# A nanobody against the Streptococcus arginine repressor

A methionine at the end of a helix marks this site on the Streptococcus arginine repressor. Together with a phenylalanine and an alanine, it forms a nonpolar patch bordered by charged residues.

Target sequence: MNKRERLEVIKDLVVRFPIDTQEEIVERLEAMGVNATQATVSRDIKELGIIKVPSADKGYIYGLPKAGLVKVKSQNVFEVSVMDKMINLRLVPGSSAVVKRRILEQFQEHVFSVIADDDSILLIVTNEGIISQIEQTVRGW

Starting nanobody, the first parent sequence: QLQLVESGGGLVQAGGSMRLSCAASHNVSKYLMGWHRQAPGKQRELVAKILLSHTIYADSVKGRFTISRDNTKNTVYLQMNSLKVEDTAVYYCAAQYSKGEPVYWGQGTQVTVSS

Predicted starting complex, target first:
Amino acid sequence: MNKRERLEVIKDLVVRFPIDTQEEIVERLEAMGVNATQATVSRDIKELGIIKVPSADKGYIYGLPKAGLVKVKSQNVFEVSVMDKMINLRLVPGSSAVVKRRILEQFQEHVFSVIADDDSILLIVTNEGIISQIEQTVRGW
Amino acid sequence: QLQLVESGGGLVQAGGSMRLSCAASHNVSKYLMGWHRQAPGKQRELVAKILLSHTIYADSVKGRFTISRDNTKNTVYLQMNSLKVEDTAVYYCAAQYSKGEPVYWGQGTQVTVSS
């Protein structure tokens, strides 16, 4: 089985079955006669854009990003600016409460302070190491 | 409990064709479905497997046998062409979820290829 065929099997597996470990993907491939290492499957998952997504009654399972997530109204954050430990967000007017809540839900342990008005948020973090993750996350909002 | 029932076996001359069917009692779309066979005095061996649209064949049957499925009928098929005497065996339908041995087996159907 060549790489192209292996990638198609992996894609079909995660689309059709609730799989939450790479070990299960490897075992399903072995059942199909494909002896891929976990390292190979890990690289294949990255190449296919497979991520963990929430499931209805379990934690996270492997899946493909849905095109519908792109069409969700996700343009509340117009601009993200960073200086030292400060992150400034410019927002759709009236959206700051929702955006502030989402920040605290995901990053509260890293937040020193957050100040919001109607169309902006000033976020101060305790550790510069989290800044890129926060920035990447909020740009999709 | 998933039940598998094979049909279509019988006597056929070498060079002939035969189609086996495996009817499942429940939806089998999530299973890796397969055909295995056991000739007299030999161990059971894999013939073919199918998961969704992906198929695997034993080397001894490649190009002669085709596994397929009809999910609307919960049925898996094995089309056997260019049959040889060494294809004589009891053919079993099987279902498995992951690696290892199949979890569910049919009762088997005899295929006899005469010269």

Numbering runs sequentially along each chain, without an antibody scheme. At the outset, nanobody residues L32, L51 and I56 surround that methionine, the target's M32, while CDR3 meets the target's E24, E27, R28 and E30. All structures and binding changes here come from computer predictions, not measurements.

## The loops around the site

Q: Nanobody G100, in CDR3, has no consistent contact with the target. What does G100S do?

A: It is predicted to improve binding and joins the parent sequence. Serine makes no lasting contact either, but nanobody K30 trades a hydrogen bond to target R28 for one to the backbone of R16, while L32 leaves target M32 and Y97 loses its bond to target E24. These shifts do not readily explain the gain.

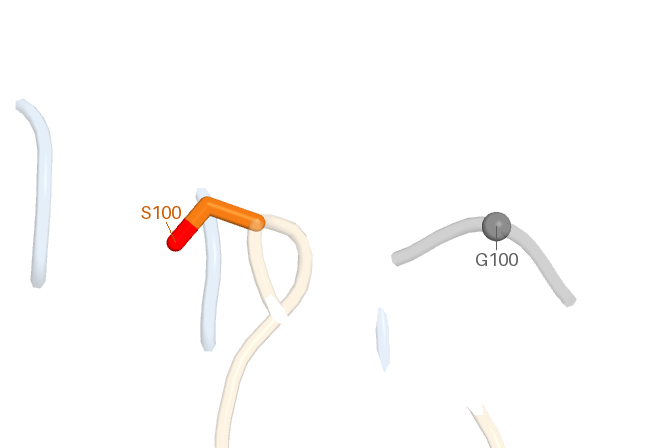
G100S in close-up, with the old side chain gray, the new one orange and target residues, when near enough to draw, blue. These views use one predicted model apiece and draw its polar contacts as dashes; only those that persist from model to model count as bonds in the text.

Q: In CDR1, K30 lies against target F17 and bonds to the backbone of R16. How does K30F fare?

A: Predicted affinity falls, so lysine stays. The ring contacts target R16, F17 and Q75, and its backbone bonds to R28. The bond to R16 is gone, and the extra bulk may fit poorly.

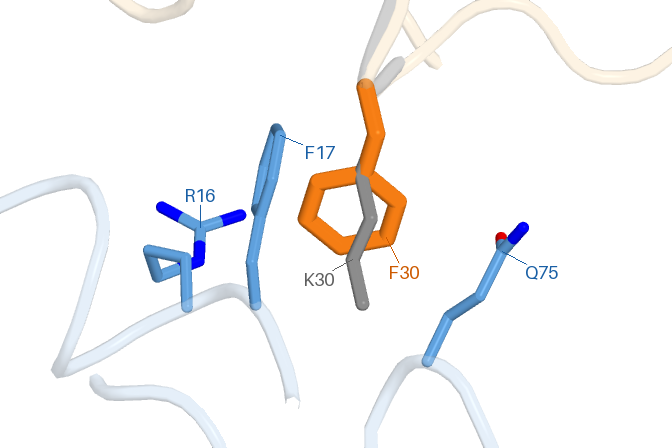
K30F beside target R16, F17 and Q75.

Q: T55, in CDR2, only grazes target M32. What happens with T55Y?

A: Predicted binding is about the same, and the replacement is not kept. Tyrosine also just brushes M32, which suggests that its ring lies mostly outside the interface.

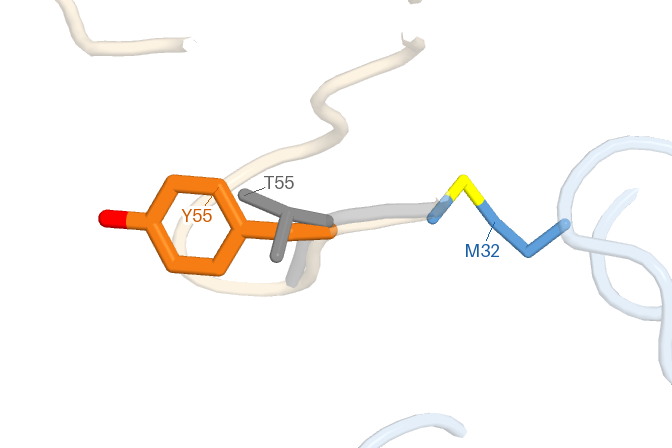
T55Y with target M32.

## CDR1 and CDR2 across the nonpolar patch

Q: CDR1's L32 rests on target A31, while CDR2's H54 touches target E8 and V9 and hydrogen-bonds to D12. What follows from L32Y with H54R?

A: The pair is predicted to destabilize the complex severely and is dropped. No reliable bound arrangement emerges. Either larger side chain might crowd the target's helices, but this trial cannot separate them.

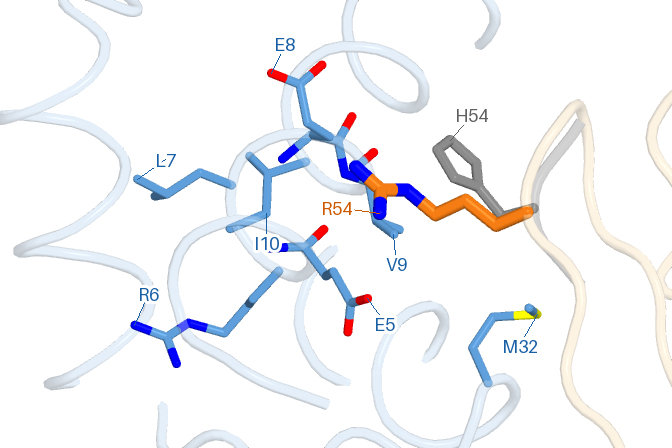
H54R near target E8, V9 and M32.

Q: In CDR2, L52 contacts target D12, R16 and F17, and I56 contacts target M32. What about L52D with I56N?

A: The predicted loss is large, and neither is kept. The nanobody cannot be placed with confidence. Both replacements remove nonpolar surface, and aspartate may also repel D12, though their shares of the loss are unknown.

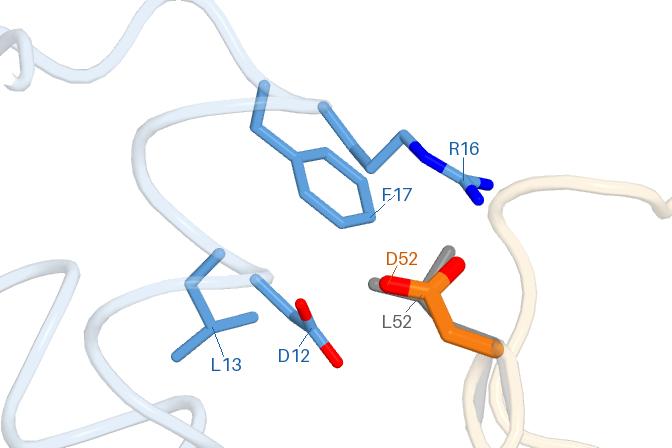
L52D among target D12, L13, R16 and F17.

Q: Nanobody K30 still touches target F17 and bonds to the R16 backbone. What does K30P do?

A: It is predicted to stabilize the complex and enters the parent sequence. Proline sits against F17, with a backbone hydrogen bond to target R28. Nanobody L32 regains target M32, K49 bonds to the M32 backbone and L52 reaches target L13, although Y97 loses its backbone bond to R28. Phenylalanine at position 30 also contacts F17 and R28, so proline's advantage may lie in its compact ring, which restrains the loop.

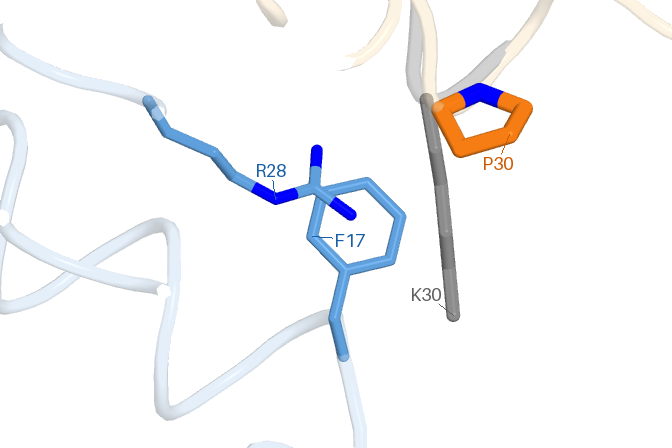
K30P with target F17 and R28.

## Polar side chains at the rim

Q: CDR2's K49 lies along target M32 and hydrogen-bonds to its backbone. How does K49I compare?

A: It is predicted to impair binding, and lysine remains. Isoleucine still touches M32, and nanobody Y97 recovers its backbone bond to target R28. The likely cost is the hydrogen bond to M32, which a hydrocarbon side chain cannot make.

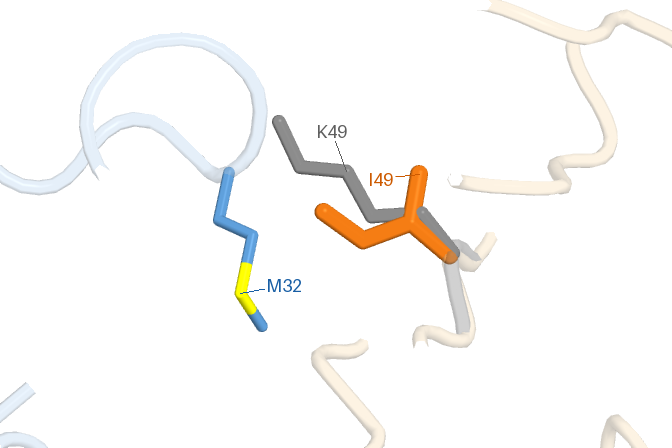
K49I next to target M32.

Q: CDR3's Y97 leans on target R28 and hydrogen-bonds to both R28 and E24. What is the effect of Y97E?

A: A predicted loss leaves the parent sequence unchanged. Glutamate scarcely reaches R28, nanobody K49 loses its bond to target M32, and L52 slips off target L13. Opposite charge apparently cannot replace the ring's packing and hydrogen bonds, and E24 may repel the new acid.

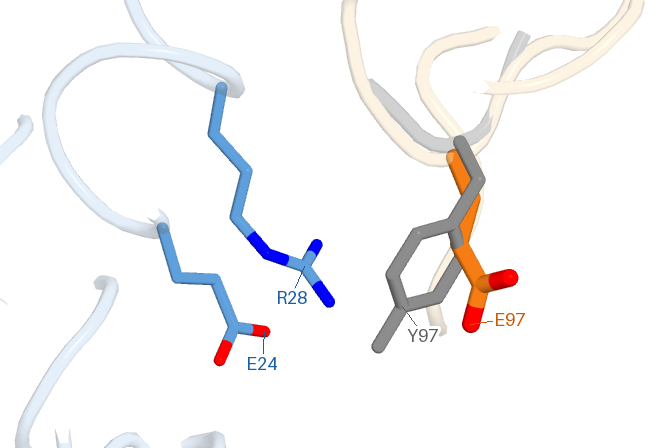
Y97E with target E24 and R28.

Q: S53, in CDR2, makes only glancing contact with target D12. What comes of S53W?

A: Predicted affinity holds level, and serine stays. Tryptophan hydrogen-bonds to D12 and touches both it and target I130, but these added contacts bring no evident benefit.

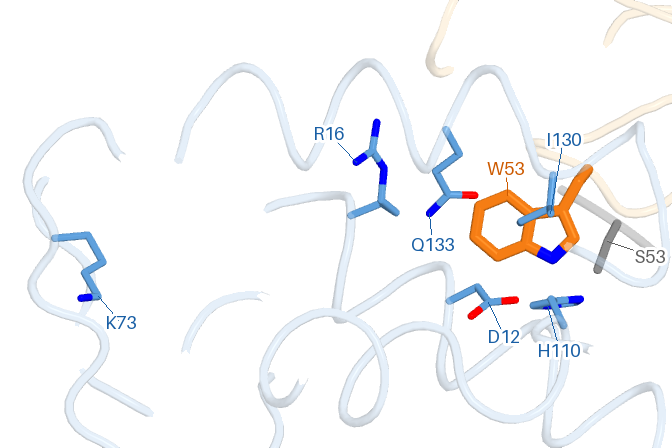
S53W amid target residues including D12, R16 and I130.

## The leucines facing M32 and F17

Q: CDR2's L51 sits against target M32. What happens with its isomer, in L51I?

A: Predicted affinity falls sharply, so leucine is retained. There is no trustworthy model of the new contacts. Isoleucine branches closer to the backbone, and that shape may not fit here.

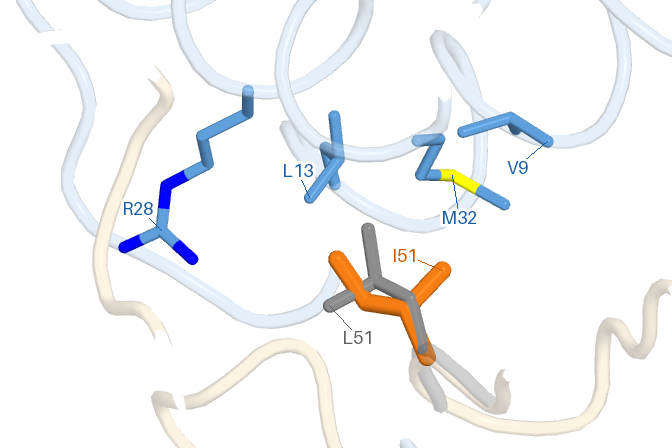
L51I with target V9, L13, R28 and M32.

Q: Nanobody L32 now covers target A31 and M32. How does L32R fare?

A: It is predicted to diminish binding greatly and is set aside. The complex has no dependable geometry, plausibly because a long, charged side chain is costly to bury against nonpolar residues.

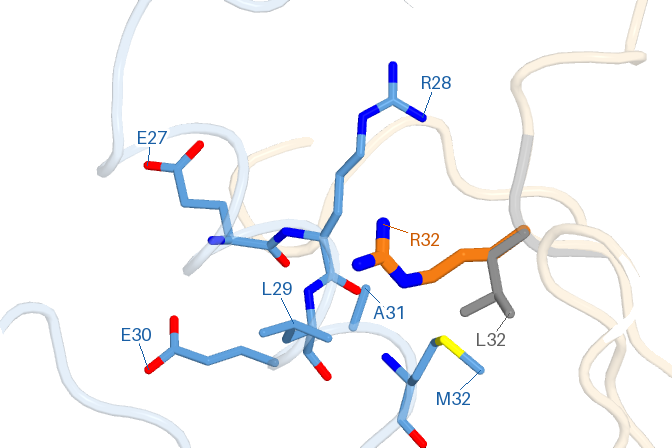
L32R beside target residues E27 through M32.

Q: Nanobody L52 touches target D12, L13, R16 and F17, whereas CDR3's E101 has no regular partner. What do L52I and E101S do together?

A: They are predicted to boost binding, and both pass into the parent sequence. Isoleucine keeps the same neighbors and serine finds none, so the contacts leave the gain unexplained. A closer fit at 52 or less negative charge near the target's glutamates could contribute.

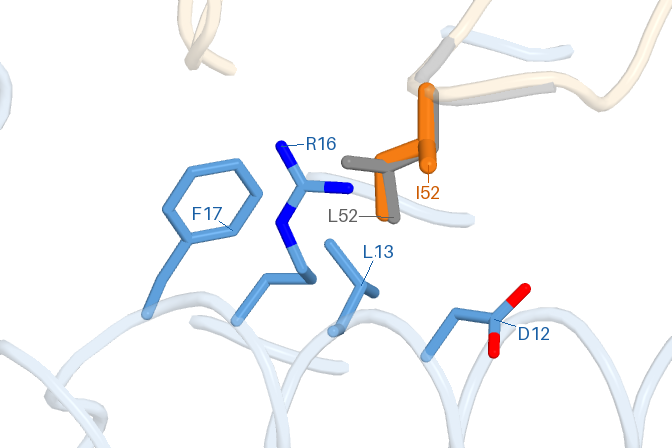
L52I against target D12, L13, R16 and F17.

Q: CDR1's N27 has no persistent contact, and CDR2's I52 meets target D12, L13, R16 and F17. What about N27D with I52F?

A: The result is a large predicted loss, and the pair is discarded. Aspartate stays unpartnered, and phenylalanine touches the same residues as isoleucine. Nanobody Q1, Y31 and Y97 pick up target D119, P93 and N76, respectively, while K49 loses its bond to target M32. The ring may shift the nanobody, though the added charge could also matter.

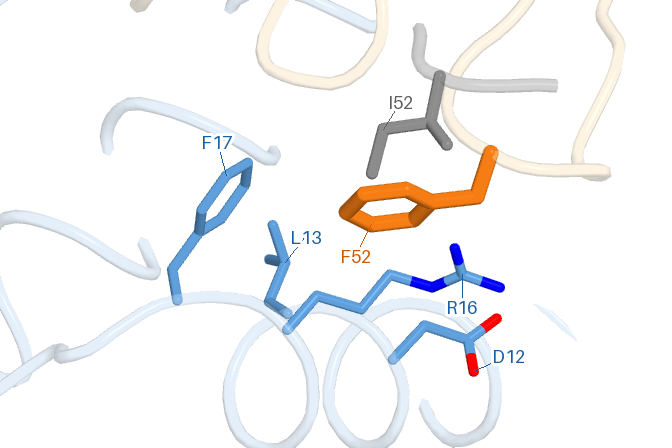
I52F with target D12, L13, R16 and F17.

## From the edge of CDR1 to M32

Q: H26, in CDR1, does not steadily engage the target. What does H26R change?

A: Predicted binding hardly moves, and histidine stays. Arginine only skims target E79 and R90, probably too lightly to matter.

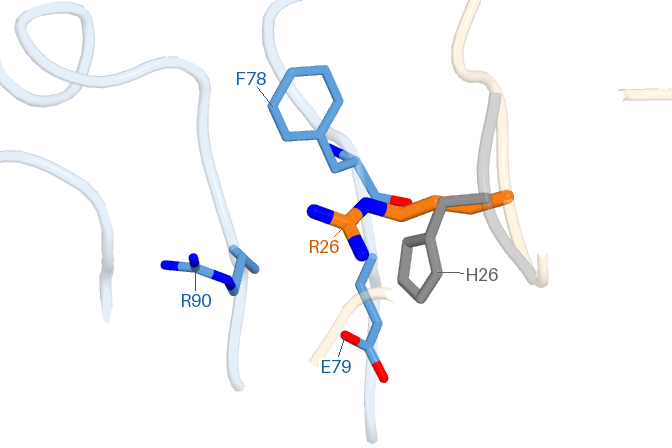
H26R near target F78, E79 and R90.

Q: Also in CDR1, S29 brushes target F17, and L32 rests on target A31 and M32. How does S29G with L32D turn out?

A: This pair is predicted to impair binding severely and is not carried forward. No convincing placement is found. Burying a charge at 32 is a likely cause, as with L32R, but glycine may also loosen the loop.

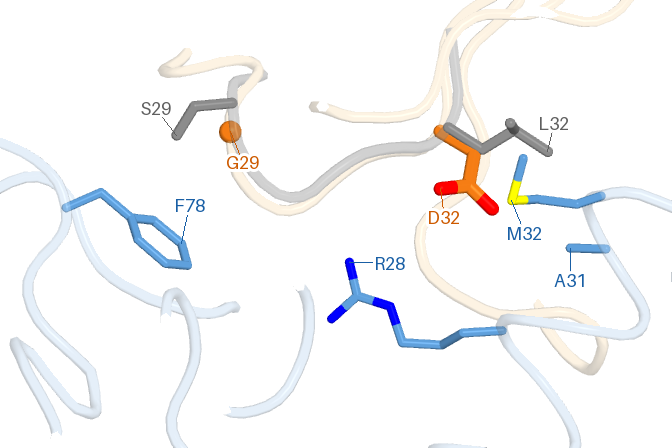
L32D and S29G with target R28, A31, M32 and F78.

Q: CDR2's I56 touches target M32. What follows from I56M?

A: There is no clear predicted gain or loss, so isoleucine remains. Methionine preserves the contact, suggesting that either nonpolar side chain can serve.

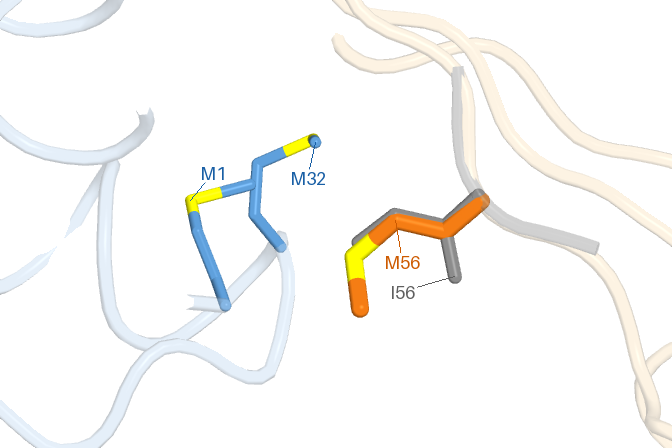
I56M with target M1 and M32.

Q: Nanobody L32 and L51 both contact target M32, and L32 also meets target A31. What happens when L32D accompanies L51I?

A: The combination is predicted to destabilize the complex greatly, and the parent sequence stands. The new contacts are too uncertain to describe. L51I alone gives a large loss in an earlier trial, so this one says little about the aspartate.

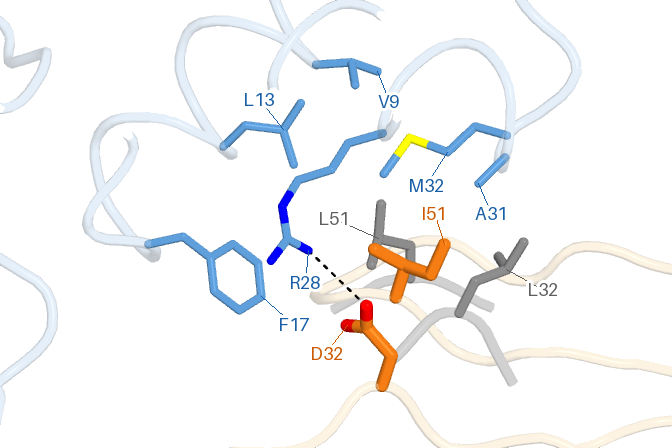
L51I and L32D among target residues including F17, A31 and M32.

## The whole interface

The best design carries K30P, L52I, G100S and E101S. It is predicted to bind far better than the start, with moderate confidence in its modelled interface. In this complex, nanobody S98, K99 and S100 all engage target E27, the last through a hydrogen bond.

Final sequence: QLQLVESGGGLVQAGGSMRLSCAASHNVSPYLMGWHRQAPGKQRELVAKILISHTIYADSVKGRFTISRDNTKNTVYLQMNSLKVEDTAVYYCAAQYSKSSPVYWGQGTQVTVSS

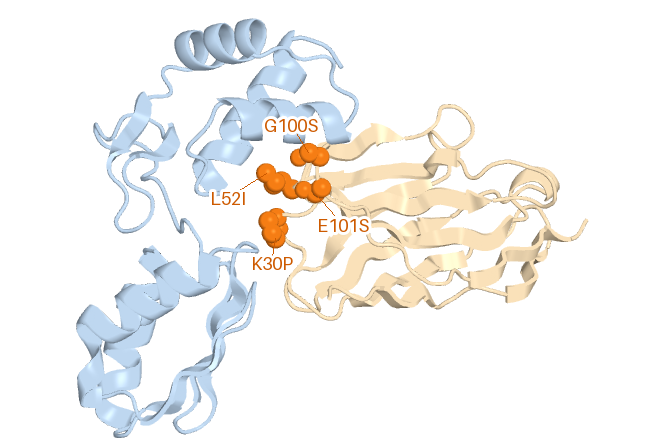
The final complex, with the target pale blue, the nanobody pale orange and side chains that differ from the start as orange spheres.

The predictions favor nonpolar cover for target M32: leucine at nanobody positions 32 and 51, and isoleucine or methionine at 56. Beside target F17, they favor proline at 30 and an aliphatic residue at 52, where isoleucine scores its gain only as tested together with E101S. Around this core, the preferred design hydrogen-bonds through K49 to the target's M32 backbone, H54 to target D12, Y97 to target E24 and R28, and S100 to target E27.

The predictions disfavor arginine at 32, isoleucine at 49 or 51, phenylalanine at 30 and glutamate at 97. Paired replacements also caution, less directly, against aspartate or aromatic rings at 32 and 52, arginine at 54 and asparagine at 56. Larger side chains at 26, 53 and 55 offer no predicted advantage.